# Editing a nanobody against the nas-39 CUB domain

The target was the CUB domain of zinc metalloproteinase nas-39 from *Caenorhabditis elegans*.

Target sequence: GGPIYANEGVIHSPKYPESYPPNSDCQWTIHVDENSQVAIEFVYFHLEQHKECIYDRLILTEGISKNSKKDGKEMSETFCGLIEKKTIVSKTNQISLRFFSDNSVQKTGFELRFTKE

Starting nanobody, numbered sequentially along the chain: QVQLVESGGGLVQPGGSLRLSCAASGFTISNYDVGWFRQDPGKEREFVAALSSGGGSTAYADSVKGRFTISRDNAKNTLYLQMNNPKPEDTAVYYCARLKLLLGGEYSPDSRYWGQGTQVTVSS

The predicted pose of the binder on its target:
Amino acid sequence: GGPIYANEGVIHSPKYPESYPPNSDCQWTIHVDENSQVAIEFVYFHLEQHKECIYDRLILTEGISKNSKKDGKEMSETFCGLIEKKTIVSKTNQISLRFFSDNSVQKTGFELRFTKE
Amino acid sequence: QVQLVESGGGLVQPGGSLRLSCAASGFTISNYDVGWFRQDPGKEREFVAALSSGGGSTAYADSVKGRFTISRDNAKNTLYLQMNNPKPEDTAVYYCARLKLLLGGEYSPDSRYWGQGTQVTVSS
Repeated sequence: GGPIYANEGVIHSPKYPESYPPNSDCQWTIHVDENSQVAIEFVYFHLEQHKECIYDRLILTEGISKNSKKDGKEMSETFCGLIEKKTIVSKTNQISLRFFSDNSVQKTGFELRFTKE
Repeated sequence: QVQLVESGGGLVQPGGSLRLSCAASGFTISNYDVGWFRQDPGKEREFVAALSSGGGSTAYADSVKGRFTISRDNAKNTLYLQMNNPKPEDTAVYYCARLKLLLGGEYSPDSRYWGQGTQVTVSS
């Protein structure tokens, strides 16, 4: 967890590739070079499935974004279930990730690769 | 080196049809989100259509839904835009591009990988 100052790297759920523990709350903030964007590749992703992702979930939140002030809120997207071959790009050089798990139903978790774009 | 070359533009009458092509080289088109944009002189480029990597989903601007169809031919490494029932408002230079999928689900063009564009003119 915590802040990452690097232009590339890998982020894993706790205990990956073993199942993540229950009641997890992990946070990372990725900081790449100025005037760049952060690309997040979902190399492997399997969390407990739910239609609204209210149980086990990964939340990606735009870091400091010029456009986030326009809406009065930071841009975010929540992920759960099984996700294959997906890449998400931030609008700025910063992105935050937060992983929650509830007290039941654990899956393998995730391996995310990030790069500067 | 990555290149995208548009072709197939020209003059078309309203209610007719035209098919645009975008030949890709330097990358495998099915491995990337790809799409079409268009631009009138003096205006910003406008999203027209997108096709996801793997071909599982498409997206269209409301102004072209039901009339335009995006597709690709993996063997020819080529993206297409079939323009049926064009209107004078569809007159523009059409560009194909590789796309970035932004947080929140919006597609953004990757400006490093634009084509040169092809002019479509819809006569009255």

All structures and binding outcomes here were predicted by computer rather than measured.

## Variant 1

Leucine 102 to glutamate, in the binder's CDR3 loop: essentially no change in predicted binding. Leu102 had rested against the target's Val89 and Lys91, whereas glutamate kept only Val89. New contacts elsewhere, including a salt bridge from binder Asp33 to target Lys86, may have offset the loss. The starting design remained the current lead.

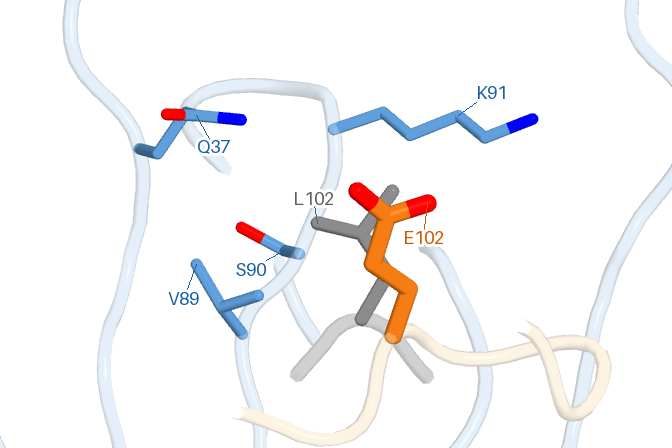
Leucine 102 (gray) to glutamate (orange), with target Gln37, Val89, Ser90 and Lys91 (blue). Each close-up shows one of several predicted models, with close polar atoms joined by dashes; the text goes by what most predictions agree on, which may be fewer bonds.

## Variant 2

The binder with leucine 101 to methionine, in CDR3, was a weaker predicted hit than the current lead. Methionine kept the backbone hydrogen bond to target Val89, added another to Thr87 and touched Ile88 on the same strand. Binder CDR1 also gained contacts, while Leu102 lost target Lys91. These changes, mostly gains, did not explain the decline. Leucine stayed.

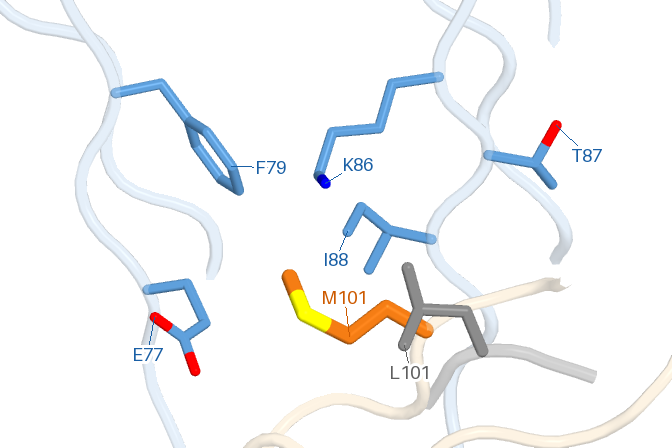
Leucine 101 to methionine, with target Glu77, Phe79, Lys86, Thr87 and Ile88.

## Variant 3

With serine 53 changed to glutamine in CDR2, the interface was predicted to become stronger. Serine had made no lasting contact. Glutamine lay against the target's Lys85 and Lys86 and hydrogen-bonded to Thr87, while binder Asn31 gained a hydrogen bond to Lys85. The longer polar side chain probably spanned a gap that serine could not. This variant became the current lead.

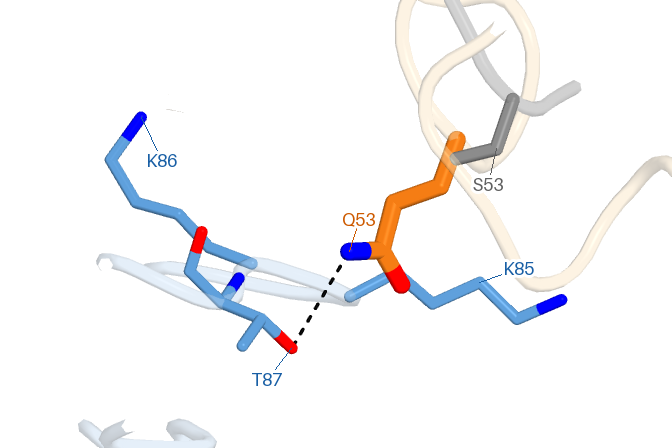
Serine 53 to glutamine, with target Lys85, Lys86 and Thr87.

## Variant 4

Glutamine 53 back to serine, together with arginine 112 to alanine in CDR3, seemed to hurt predicted binding greatly. The reversal removed contacts with target Lys85, Lys86 and Thr87, and a new salt bridge from binder Glu106 to target Lys91 did not compensate. Neither residue at 112 touched the target consistently, so that edit's share of the loss was unclear. Both edits were dropped.

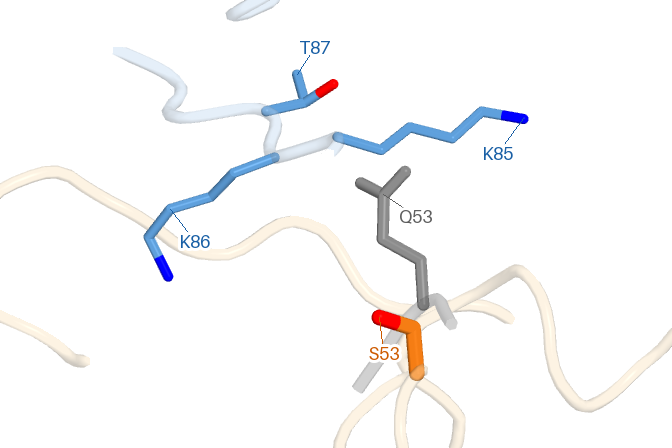
Glutamine 53 to serine, with target Lys85, Lys86 and Thr87.

## Variant 5

Leucine 103 to lysine, in CDR3: a far worse binder in the prediction. Leucine had nestled among the target's Leu60, Thr61, Glu62, Met75, Glu77 and Ile88, with its backbone bonded to Val89. The lysine variant could not be placed reliably. Despite the nearby glutamates, burying a charge against the greasy part of this patch was probably costly. Leu103 was retained.

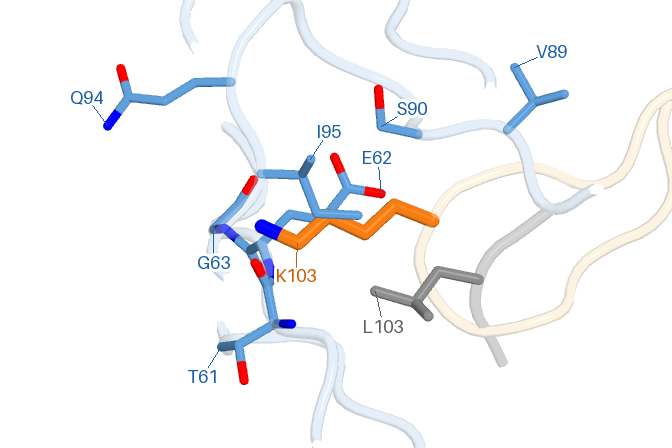
Leucine 103 to lysine, overlaid on the earlier design's pose, with target residues including Thr61, Glu62, Val89 and Ile95.

## Variant 6

The binder carrying leucine 101 to valine was computed to be a weaker hit than the current lead. The backbone bond to target Val89 survived, but binder Asn31 and Gln53 lost hold of target Lys85, and Gln53 lost its hydrogen bond to Thr87. Valine, shorter and branched close to the backbone, may have shifted how the neighboring loops sat. The edit was discarded.

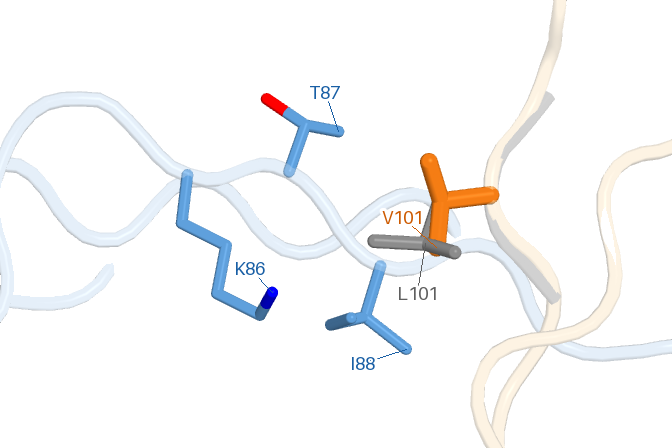
Leucine 101 to valine, with target Lys86, Thr87 and Ile88.

## Variant 7

Under the CDR3 edits leucine 102 to isoleucine and glycine 104 to serine, the modelled interface became much weaker. In the current lead, Leu102 touched target Val89 and Lys91, and the Gly104 backbone hydrogen-bonded to target Glu77. The variant had no dependable binding geometry to compare, and neither edit could be blamed alone. Neither was kept.

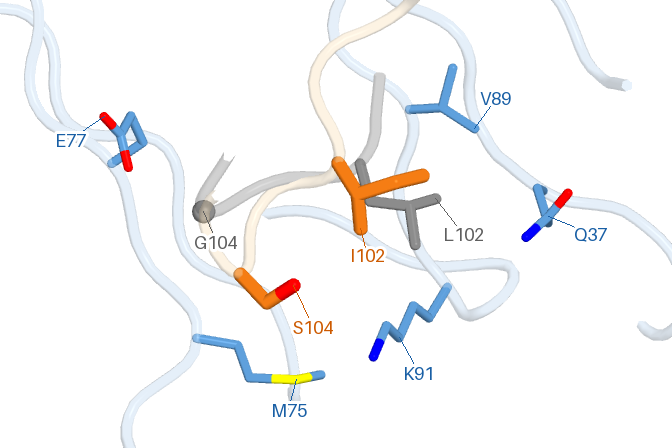
Leucine 102 to isoleucine and glycine 104 to serine, with target Gln37, Met75, Glu77, Val89 and Lys91.

## Variant 8

Leucine 102 to arginine appeared to harm predicted binding severely. Where leucine had leaned on target Val89 and Lys91, arginine's contacts were uncertain because no convincing complex emerged. A long, positive side chain near Lys91 may have been hard to accommodate in this version of the loop. The current lead stood.

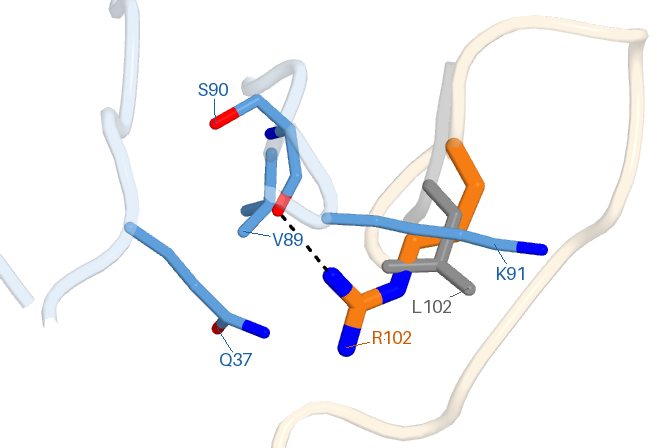
Leucine 102 to arginine, with target Gln37, Val89, Ser90 and Lys91.

## Variant 9

Leucine 103 to phenylalanine: a much poorer predicted binder. The ring kept all of leucine's partners and also reached target Ser76, but binder Gly104 lost its backbone hydrogen bond to target Glu77. The extra bulk may have displaced the adjacent backbone, so touching more residues need not mean a better fit. Leucine was kept.

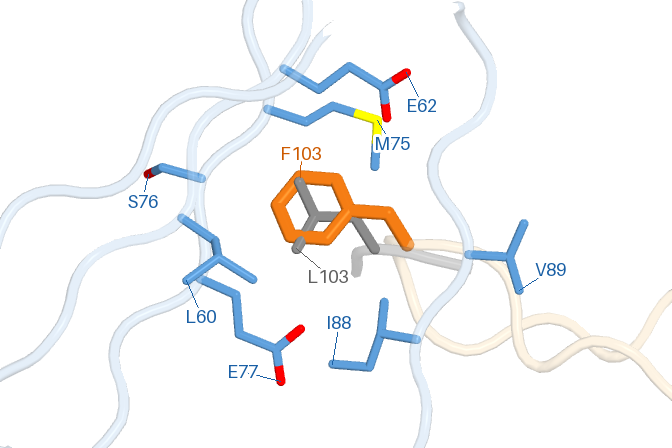
Leucine 103 to phenylalanine, with target residues including Leu60, Met75, Ser76, Glu77 and Ile88.

## Variant 10

The binder with glycine 104 to threonine was a weaker modelled hit than the current lead. Threonine touched target Met75 but gave up the backbone bond to Glu77, and binder Leu103 lost its backbone bond to target Val89. A side chain branching so near the backbone may have distorted the loop. The edit was set aside.

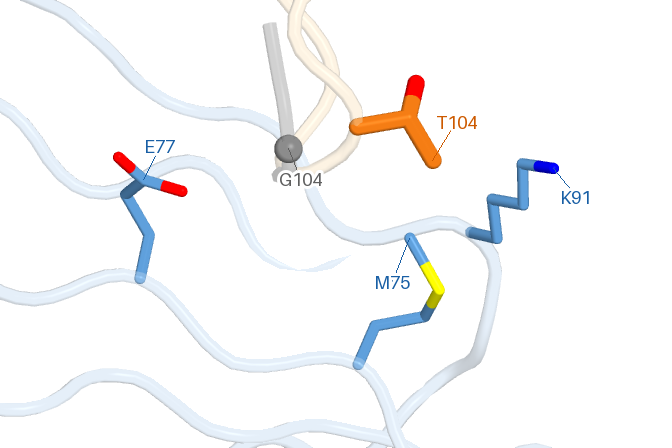
Glycine 104 to threonine, with target Met75, Glu77 and Lys91.

## Variant 11

With serine 30 to tyrosine in CDR1 and glycine 54 to tyrosine in CDR2, the interface was predicted to become far weaker. Both original residues had only grazed target Lys85, and the variant's placement was unreliable. One or both rings may have crowded this edge of the site, or CDR2 may have needed glycine's flexibility. Neither edit went forward.

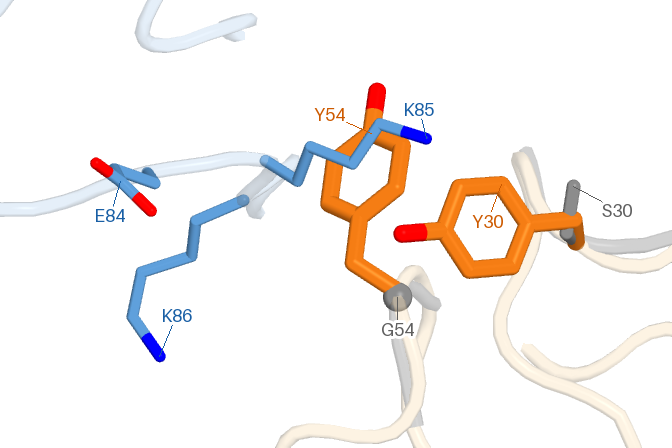
Serine 30 and glycine 54 to tyrosine, overlaid on the earlier design's pose, with target Glu84, Lys85 and Lys86.

## Variant 12

Leucine 102 to arginine, paired with glycine 104 to glutamine, seemed to help predicted binding. Like leucine, Arg102 lay against target Lys91, but it also hydrogen-bonded to Gln37 and the backbone of Val89 and Ser90. Gln104 preserved the backbone bond to target Glu77 and added a hydrogen bond to the Ser76 backbone. Binder Glu106 gained a salt bridge with target Lys91, although Leu103 lost its backbone bond to Val89.

Arginine alone had fared very badly in variant 8, so glutamine plausibly held the loop where arginine could find its partners. Glutamine was never tried alone. The pair entered the current lead together.

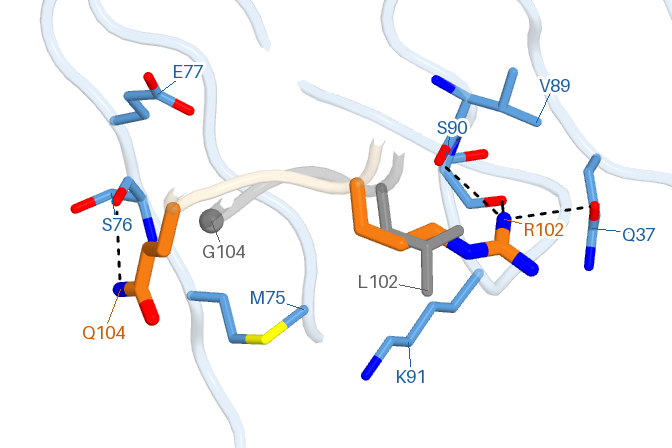
Leucine 102 to arginine and glycine 104 to glutamine, with target residues including Gln37, Ser76, Glu77, Val89, Ser90 and Lys91.

## Variant 13

Lysine 100 to tyrosine, in CDR3: a better predicted binder. Lysine had touched target Val89 and hydrogen-bonded to Gln37. Tyrosine kept Val89 and exchanged Gln37 for packing and a hydrogen bond with target Glu117, which also gained a salt bridge from binder Arg112. A ring tipped with a hydroxyl probably suited this mixed greasy and acidic surface. Tyr100 joined the current lead.

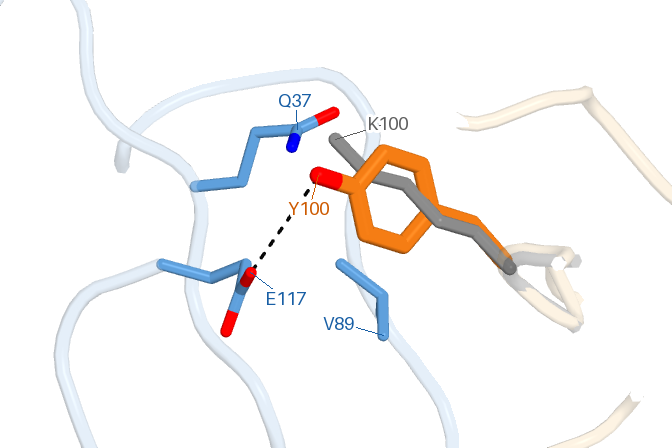
Lysine 100 to tyrosine, with target Gln37, Val89 and Glu117.

## Variant 14

The binder with aspartate 33 to glycine, in CDR1, was predicted to be a weaker hit than the current lead. Aspartate had only brushed target Thr87, and glycine made no stable contact. Binder Gln53 switched its hydrogen bond to the Thr87 backbone, and Tyr100 lost its packing against target Glu117. Gains, including a salt bridge from binder Arg98 to Glu117, did not compensate. Asp33, which may have helped position the loops, stayed.

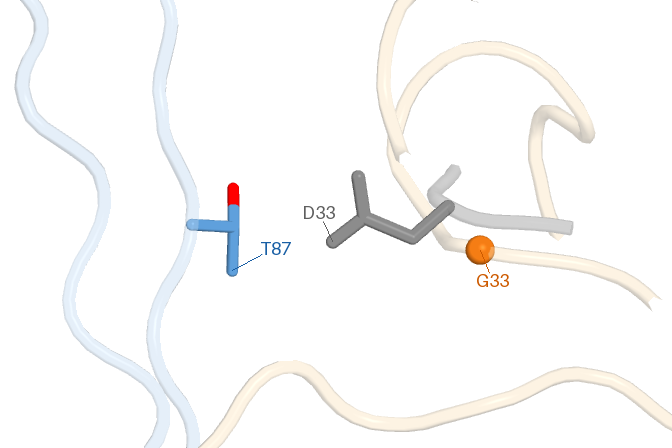
Aspartate 33 to glycine, with target Thr87.

## Variant 15

Under leucine 101 to aspartate, the computed interface became far weaker. In the current lead, leucine rested on target Ile88. Aspartate traded that for a salt bridge with Lys86 and kept the backbone bond to Val89. Binder Gln53 lost its hydrogen bond to target Thr87, and Tyr100 its packing on Glu117. The new charge pair and extra packing at binder positions 103 and 104 apparently could not repay those losses. The edit was rejected.

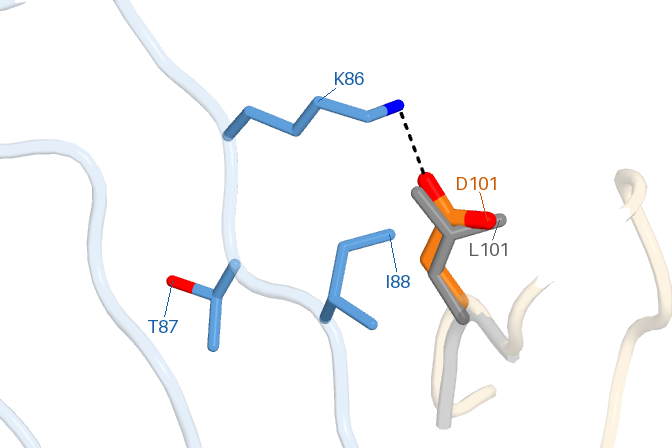
Leucine 101 to aspartate, with target Lys86, Thr87 and Ile88.

## The final design and what the predictions favored

Variant 13 was the best design, predicted to bind far better than the start, with a confidently modelled interface. It carried Gln53, Tyr100, Arg102 and Gln104.

Final sequence: QVQLVESGGGLVQPGGSLRLSCAASGFTISNYDVGWFRQDPGKEREFVAALSQGGGSTAYADSVKGRFTISRDNAKNTLYLQMNNPKPEDTAVYYCARLYLRLQGEYSPDSRYWGQGTQVTVSS

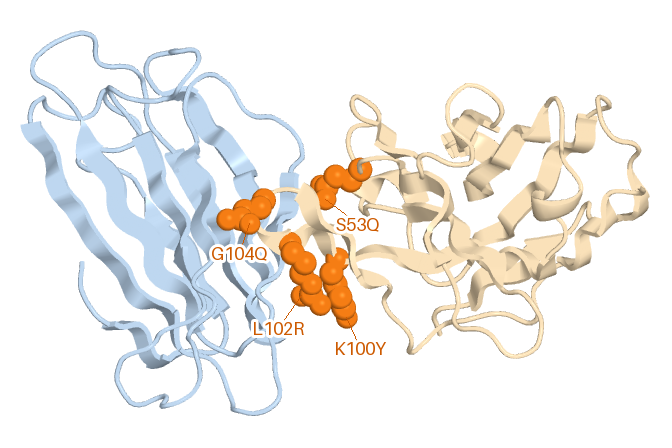
The final complex, with the target pale blue, the binder pale orange and side chains that differ from the start as orange spheres.

The predictions favored a CDR3 lying along the target strand around Val89. Leucine was preferred at binder position 101, beside target Ile88, and at 103, against target Leu60, Met75 and Ile88. Around this greasy core, they favored hydrogen-bonding side chains with reach: glutamine at 53 for target Thr87, tyrosine at 100 for target Glu117, and arginine at 102 paired with glutamine at 104 for the target's backbone. Binder Glu106 and Arg112 supplied salt bridges to target Lys91 and Glu117.

The predictions argued against lysine or phenylalanine at 103, methionine, valine or aspartate at 101, threonine at 104 and glycine at 33. They also disfavored tyrosines at both 30 and 54, Ile102 combined with Ser104, and Arg102 without its Gln104 partner.